# Side-chain swaps in a minibinder against a sigma24 subunit

The target is a specialized RNA polymerase sigma subunit of the sigma24 family, from Actinomycetes.

Target sequence: MARLPSLLRFAVVLTGDRDLAQDIVQEVLARVQARWRRISETEDLEAHVRRMVLNEYLSWRRFWAVRRLRDVQGSVPDGLWERLAGLGRKQRAVLVLRYYEQLDDGQIADWLGSSRPAVRGLASKSLKTLRLEPELVERIPAEEKS

Starting binder sequence: MSLSKEVIRLQEELKARGYELPPEDIARLMEYSIRADIAKKKYGESGDPEDLRKYQEALEKRIRVLKEVLA

In silico complex, binder last:
């Protein structure tokens, strides 16, 4: 099975940038290789490796610098993918974990080293920033004619 | 709710296949998940029948997109 494509896909969704995602996955896989004997006996190896990707994303200093320069150049976003670029890293992570990975608040809190209330507050703030609030829903994308 | 139960069932099927989907399909699924969740919370806070209707519409759209992607 194609484990690397699945991990890379998670990283792309998380970062919004294919090049950054490849860098993060490469760094994580190097760590996995270096610690293979310990990591290979982990229950749920795939979740462990995805958490490593998340942690690397949240701590990535080069991503922060590069992302900041590009964000200054941003145009008006048209879809969800581009709107996610306007979020801070933890805000984006919470939404990706909740809506792509389908984790509940307890699982998200565990992955982020946080609490359920903190996750709920962060998610609420992130959704407000996305402008996918009820009023944005009523601004009628082309698909609302049902 | 039957709509919510159908979403859960389709999400389990997606979990079996979902990592192979194109990024645009993933983004579309995330968008409709978010829209349904926003509508759910709005109704939960207001209790307004209009907000319930909007939530049910959002669930139906999410189900439709899930079925399209899984087809």

Every structure and every effect on binding described here was computed rather than measured.

1. The first variant swapped the binder's isoleucine 34, in helix 2, to methionine and was predicted to bind better than the starting design. Ile34 had packed against target Leu80, Tyr99, Leu127 and Leu132. In a shifted pose, Met34 kept these and added Leu95 and Leu130, suggesting that a longer, flexible chain filled this hydrophobic patch more fully. The variant became the reference, the best design so far and the base for further swaps.

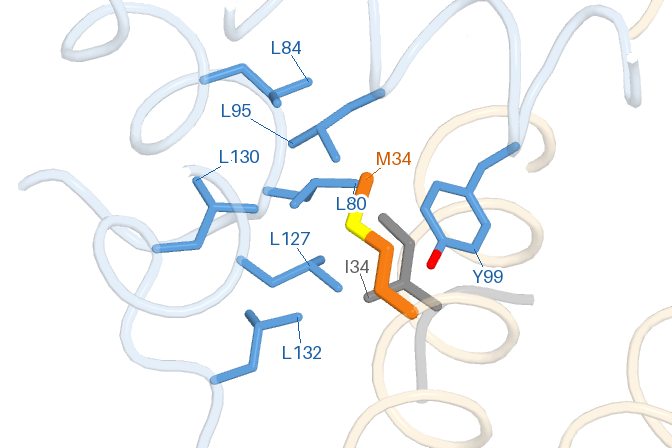
Isoleucine 34 to methionine near Leu80, Leu95, Tyr99 and Leu130, with the old side chain gray, the new one orange and target residues blue. The close-ups each come from a single predicted structure, whose polar contacts are dashed; the text goes by what most predictions agree on, which may be fewer bonds.

2. Lysine 15 to glutamate and isoleucine 38 to lysine together lowered predicted affinity, and the reference stayed. Lys15, in helix 1, had only grazed target Glu101, whereas Ile38, in helix 2, had packed against target Leu127 and Leu132. Neither replacement made steady contact, and the pose moved. Putting a charge beside those leucines was plausibly costly, though neither swap was tested alone.

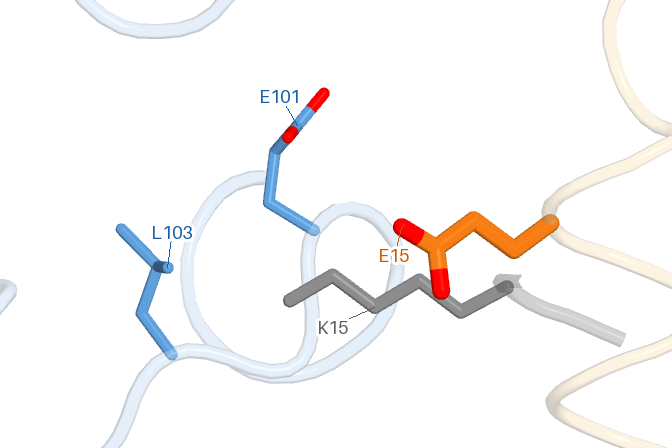
Lysine 15 to glutamate, with target Glu101 and Leu103.

3. With glutamate 20 to glutamine and aspartate 37 to alanine, computed affinity went far down, and both were dropped. Loop residue 20 left target Pro5 and only brushed Arg18. In helix 2, Ala37 still touched target Tyr99 but could not keep the aspartate's hydrogen bond to it. That bond may have helped position the binder, since the pose shifted, but the two effects could not be separated.

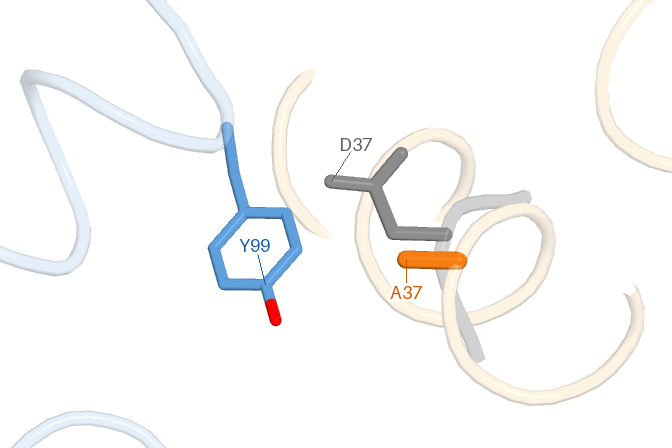
Aspartate 37 to alanine beside target Tyr99, with the old binder laid onto the new pose.

4. After swapping lysine 54 to arginine in helix 3, the binder was expected to bind better, and this became the reference. Lys54 had rested against target Glu135, while Arg54 merely skimmed Leu136, which explains little. The benefit may have been indirect: binder Glu20 gained a salt bridge to target Arg9, and binder Glu31 settled against Leu132.

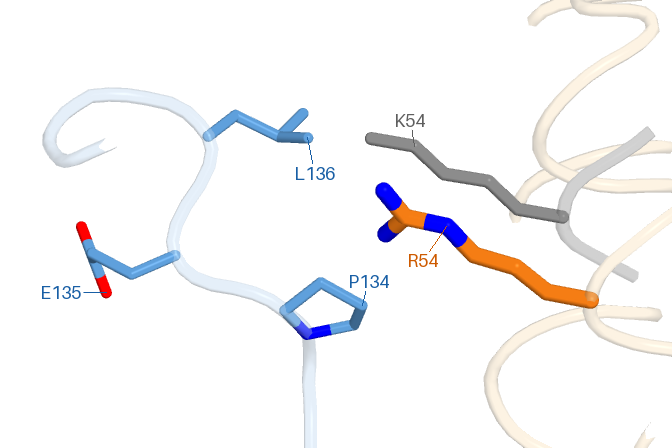
Lysine 54 to arginine, near target Pro134, Glu135 and Leu136.

5. Glutamate 20 to leucine and proline 23 to leucine were together predicted to outperform the reference, and both were carried forward. Leu20 gave up the salt bridge to target Arg9 but lay against Pro5 and Ser6. Early in helix 2, Pro23 had hardly reached target Trp81, whereas Leu23 packed against it and Val12. The added nonpolar contact probably outweighed the lost charge pair, although each swap's share was unknown.

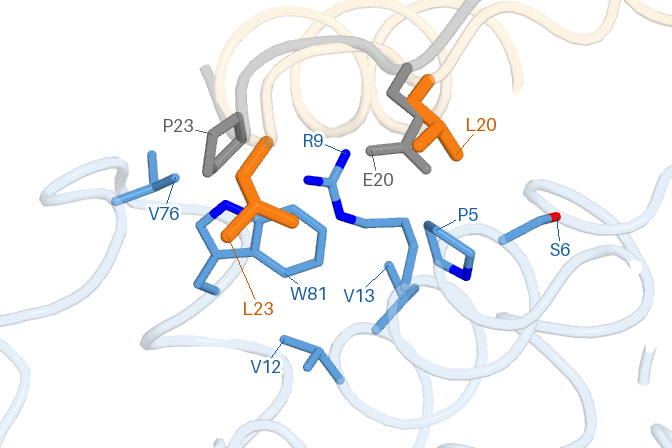
Glutamate 20 to leucine and proline 23 to leucine, with target Pro5, Ser6, Arg9, Val12 and Trp81.

6. Swapping alanine 27 to glycine in helix 2 left predicted affinity about level, so the reference was kept. The alanine's methyl group had sat against target Leu80 and Trp81, which glycine scarcely reached. Binder Met30 also lost touch with Leu80. These contacts appeared to be dispensable.

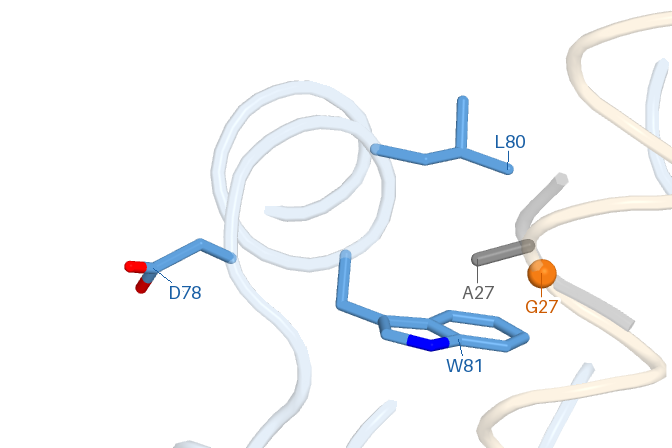
Alanine 27 to glycine, beside target Leu80 and Trp81.

7. This variant combined leucine 21 to phenylalanine, glutamate 24 to asparagine, glutamate 31 to glutamine and arginine 35 to phenylalanine. Computed affinity went down, and it was set aside. Loop residue 21 kept its backbone hydrogen bond to target Arg9, residue 24 remained marginal, and Gln31 packed more closely on target Leu80 and Leu132. In helix 2, Arg35 had hydrogen-bonded to the backbone of Leu132, while Phe35, whose ring cannot do so, lay against Pro134 in a shifted pose. That loss was one possible cause.

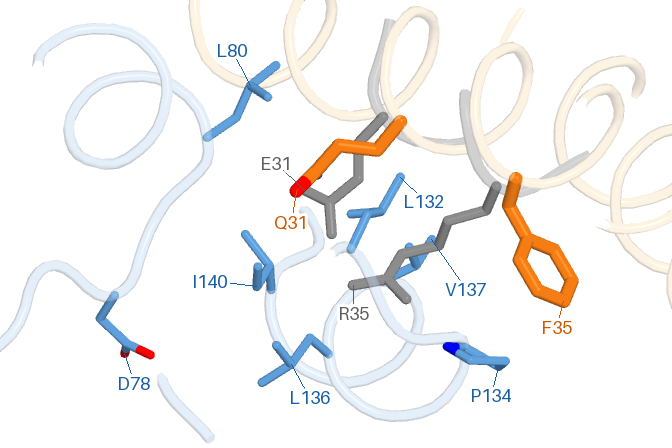
Arginine 35 to phenylalanine and glutamate 31 to glutamine, with target Leu80, Leu132, Pro134 and Val137.

8. With alanine 27 to glycine and glutamate 45 to alanine, the binder was expected to bind about equally well, and the reference stood. Gly27 again drew back from target Leu80 and Trp81. Residue 45, farther along helix 2, had no steady contact in either form, consistent with its charge mattering little.

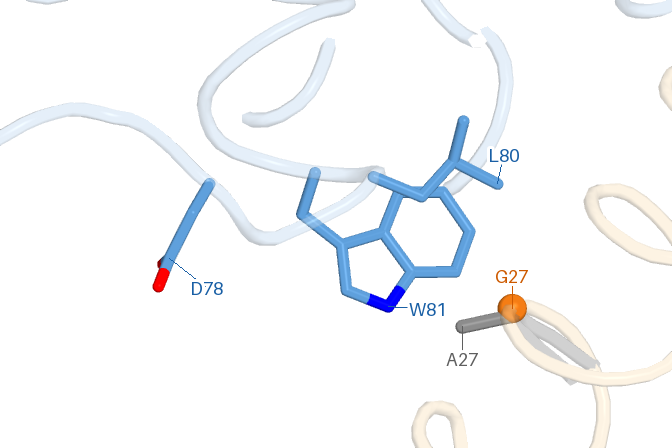
Alanine 27 to glycine, with target Asp78, Leu80 and Trp81.

9. Leucine 20 to glutamate, alanine 27 to glycine, serine 33 to alanine and methionine 34 to isoleucine made a variant predicted to be worse than the reference, which remained. Glu20 lost target Pro5 and Ser6, Gly27 loosened as before, and Ala33 only grazed target Tyr99. Ile34 no longer reached Leu80, Leu95 or Leu127. This agreed with the earlier preference for methionine, without isolating it as the cause.

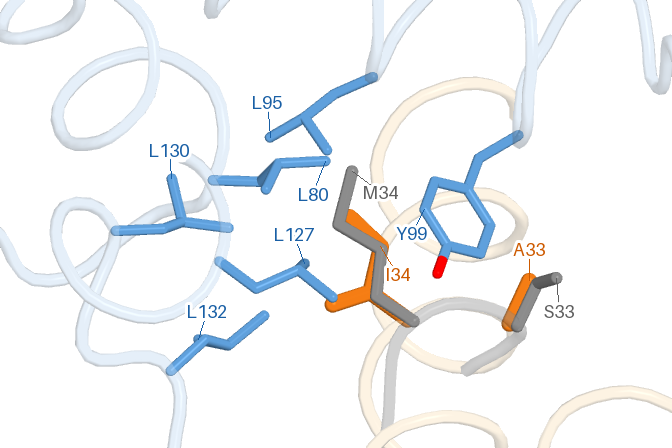
Methionine 34 to isoleucine and serine 33 to alanine, with target Leu80, Leu95, Tyr99 and Leu127.

10. Leucine 23 to valine, glutamate 24 to lysine, isoleucine 26 to threonine and glutamate 57 to arginine roughly retained predicted affinity and were not adopted. The shorter Val23 lost target Val12, and Thr26 lost Arg9 and Val13, but both helix 2 residues still touched Trp81. Lys24 made no steady contact, while Arg57, in helix 3, met target Glu135. Binder Leu20 and Met30 picked up Arg9 and Val13 respectively, perhaps compensating.

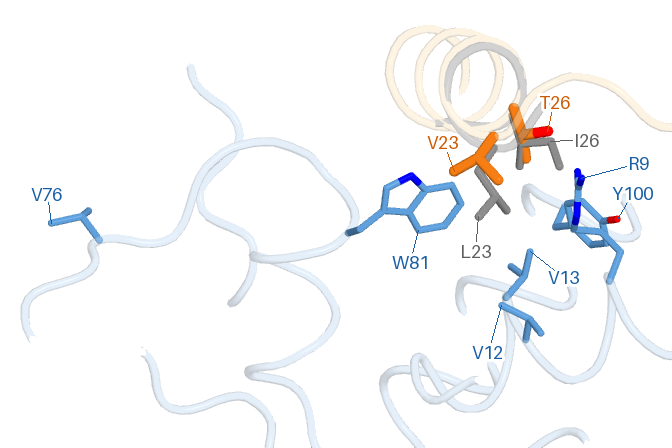
Isoleucine 26 to threonine and leucine 23 to valine, with target Arg9, Val12, Val13, Trp81 and Tyr100.

11. For glutamine 11 to asparagine, in helix 1, computed affinity stayed about flat, and the reference was unchanged. Gln11 had packed against target Gln102, and the shorter amide hydrogen-bonded to it instead. Binder Arg62 lost its own bond to Gln102, so the swap seemed to exchange one polar partner for another.

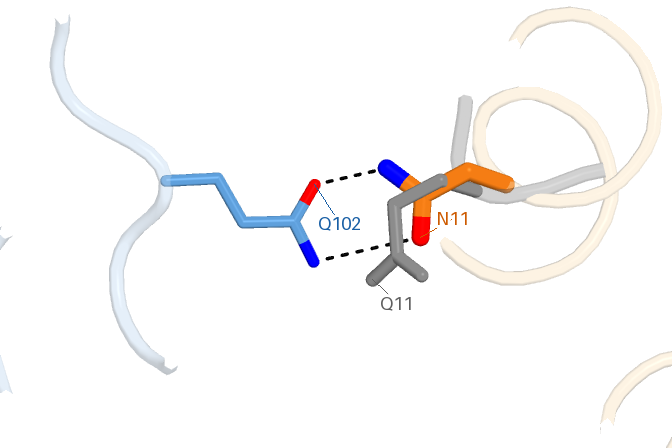
Glutamine 11 to asparagine, beside target Gln102.

12. With glutamate 31 swapped to arginine, the binder was expected to bind far worse, and the swap was discarded. Glu31, in helix 2, had lightly touched target Leu80 and Leu132. Arg31 formed a salt bridge with target Asp78, but the pose moved and binder Arg35 lost its packing against Leu132. The new charge pair may have come at the expense of the surrounding fit.

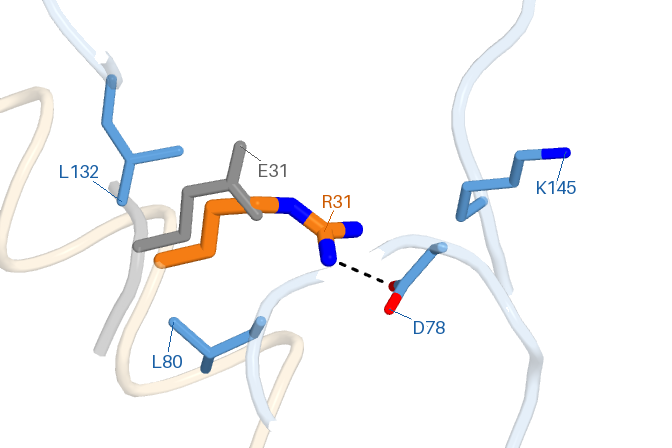
Glutamate 31 to arginine, with target Asp78, Leu80 and Leu132.

13. Methionine 30 to isoleucine, serine 33 to tyrosine, alanine 39 to tryptophan and arginine 62 to histidine were jointly predicted to be far worse than the reference, which stayed. From helix 2, Met30 had reached target Leu80, Trp81, Val96, Tyr99 and Tyr100, but the branched Ile30 kept only Tyr100. Tyr33 touched target Tyr99 and Gln102, Trp39 made no steady contact, and His62 preserved the bond to Gln102. As the pose shifted, the binder's loop lost Pro5, Ser6 and Arg9. Poor filling at position 30 was a likely but unisolated contributor.

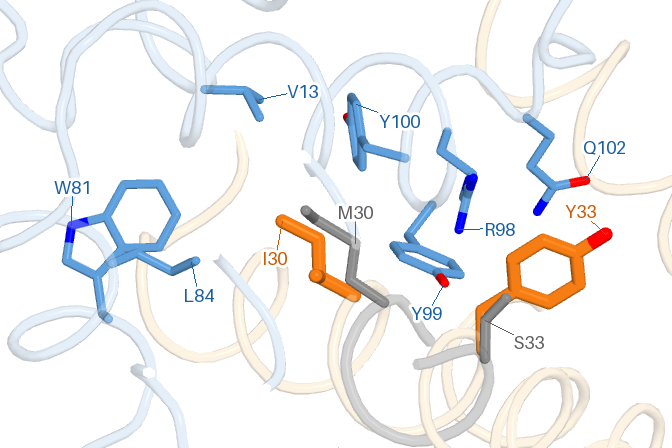
Methionine 30 to isoleucine and serine 33 to tyrosine, with target Trp81, Tyr99, Tyr100 and Gln102.

14. Swapping lysine 67 to arginine preserved predicted affinity and was not taken up. This helix 3 position kept its positive charge and had no steady target contact before or after.

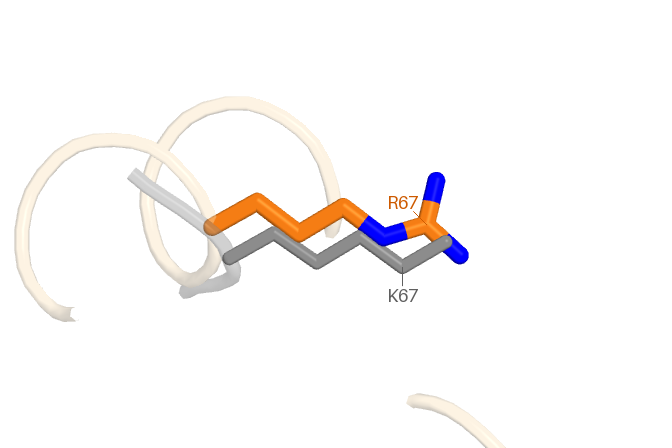
Lysine 67 to arginine, with no target residue close enough to draw.

15. With glutamine 11 to leucine and alanine 58 to tyrosine, computed affinity fell, so the reference held. Leu11 still packed against target Gln102, and residue 58, in helix 3, made no steady contact either way. Binder Leu20 lost target Ser6 and binder Arg62 lost its bond to Gln102. That bond had also vanished in neutral variants, so the contacts gave no clear explanation.

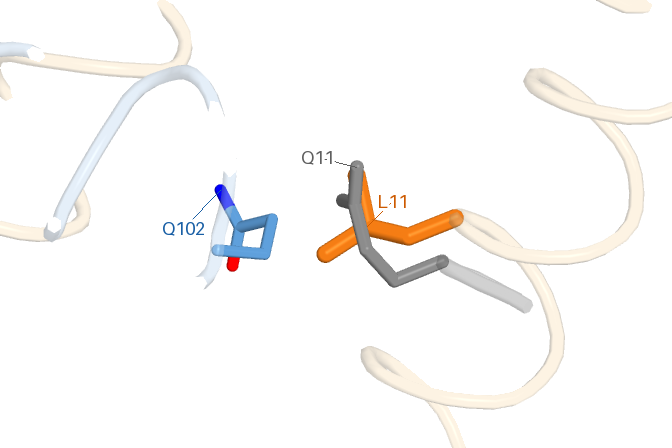
Glutamine 11 to leucine, beside target Gln102.

16. Given glutamine 11 to asparagine, isoleucine 26 to threonine, alanine 27 to glycine and alanine 39 to glycine, the binder was expected to bind better, and this became the reference. Asn11 hydrogen-bonded to target Gln102, Thr26 kept Trp81 and Tyr100, Gly27 barely met Leu80 and Trp81, and residue 39 still had no steady contact. The pose shifted, bringing binder Leu23 onto target Arg9, Met30 onto Val13 and Glu31 onto Leu80. Smaller side chains may have let helix 2 settle differently. Asn11 and Gly27 had each been neutral alone, and no single swap could be credited.

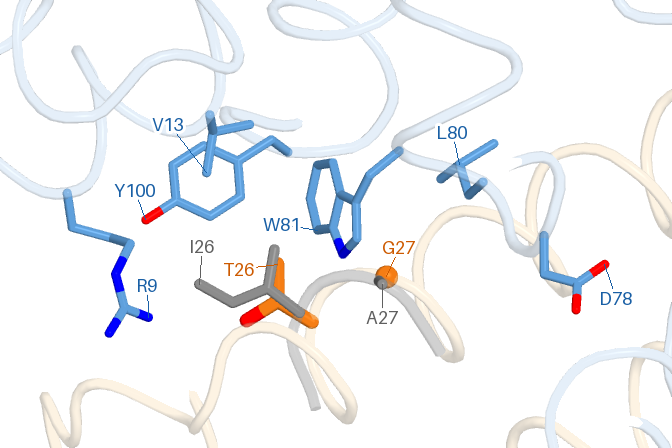
Isoleucine 26 to threonine and alanine 27 to glycine, with target Arg9, Val13, Leu80, Trp81 and Tyr100.

17. Glutamate 31 to aspartate was predicted to be about equivalent to the reference and was left out. The shorter acid kept target Leu80 but lost Leu132, and binder Arg35 lost a hydrogen bond to the backbone of target Glu133. Shortening this side chain seemed easier to accommodate than the long, positive arginine had been.

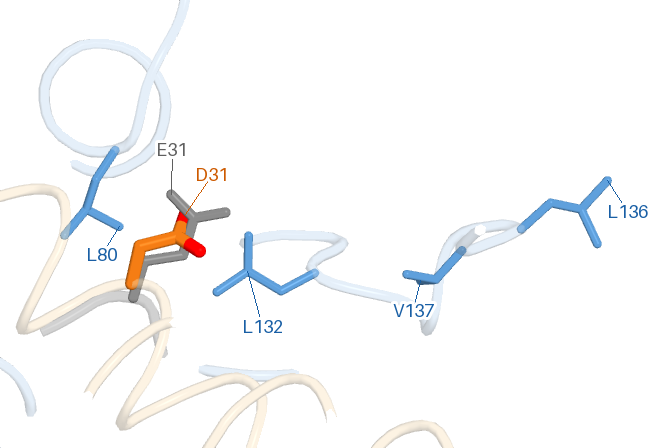
Glutamate 31 to aspartate, with target Leu80 and Leu132.

18. Swapping methionine 30 to glutamine greatly diminished predicted affinity, and methionine was retained. Met30 had nestled among target Val13, Leu80, Trp81, Tyr99 and Tyr100. The variant could not be placed reliably on the target, so its contacts were unknown. Glutamine is similar in length, which suggested that its polar amide suited this largely nonpolar pocket poorly.

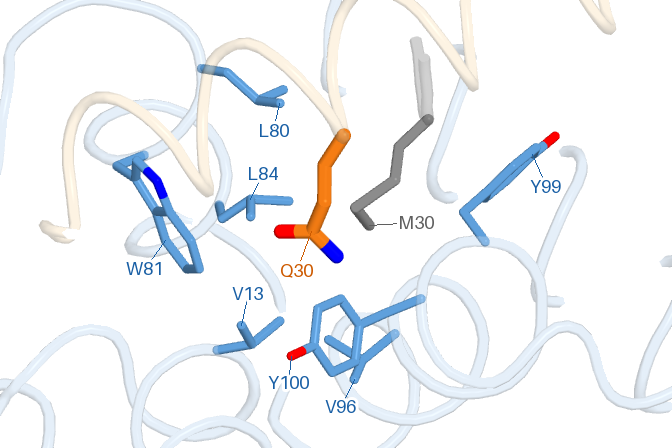
Methionine 30 to glutamine, with target Val13, Leu80, Trp81, Tyr99 and Tyr100.

19. For lysine 41 to threonine, in helix 2, computed affinity was about flat, and the reference stayed. Lys41 had hydrogen-bonded to target Ser124, while Thr41 made no steady contact in a shifted pose. That bond apparently contributed little.

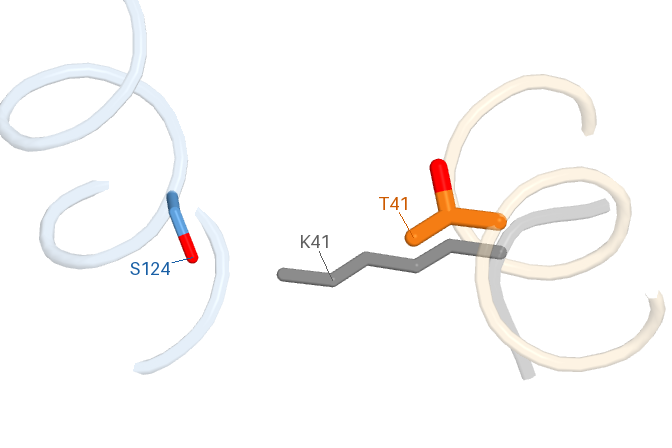
Lysine 41 to threonine, near target Ser124.

The best design overall was variant 16, which had a confidently modelled interface and was predicted to bind far better than the start. It carried Asn11, Leu20, Leu23, Thr26, Gly27, Met34, Gly39 and Arg54.

Final binder sequence: MSLSKEVIRLNEELKARGYLLPLEDTGRLMEYSMRADIGKKKYGESGDPEDLRRYQEALEKRIRVLKEVLA

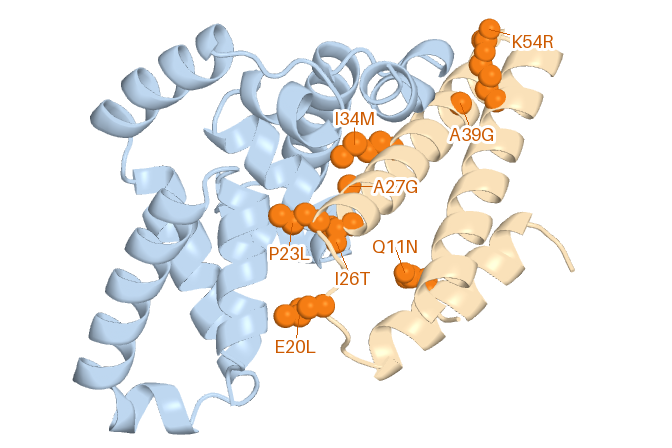
The final complex, with the target pale blue, the binder pale orange and side chains that differ from the start as orange spheres.

The predictions favored a binder that laid helix 2 along the target's hydrophobic surface. The clearest preferences were for long, flexible, nonpolar methionines: at position 30, against target Trp81, Tyr99 and Tyr100, and at 34, among Leu80, Leu95, Leu127, Leu130 and Leu132. Leucines at 20 and 23, tested as a pair, extended the packing toward target Pro5, Ser6 and Trp81. Arginine was favored at 54, for unclear reasons, and small residues at 26, 27 and 39 helped as part of a combination with Asn11.

Evidence from combined swaps also favored keeping binder Arg35 for the backbone of target Leu132, Asp37 for the hydrogen bond to Tyr99, and a nonpolar Ile38 against Leu127 and Leu132. Position 31 accepted either acid, while 41, 45 and 67 tolerated the swaps tried. The predictions argued most directly against polar glutamine at 30 and against arginine at 31, despite its salt bridge.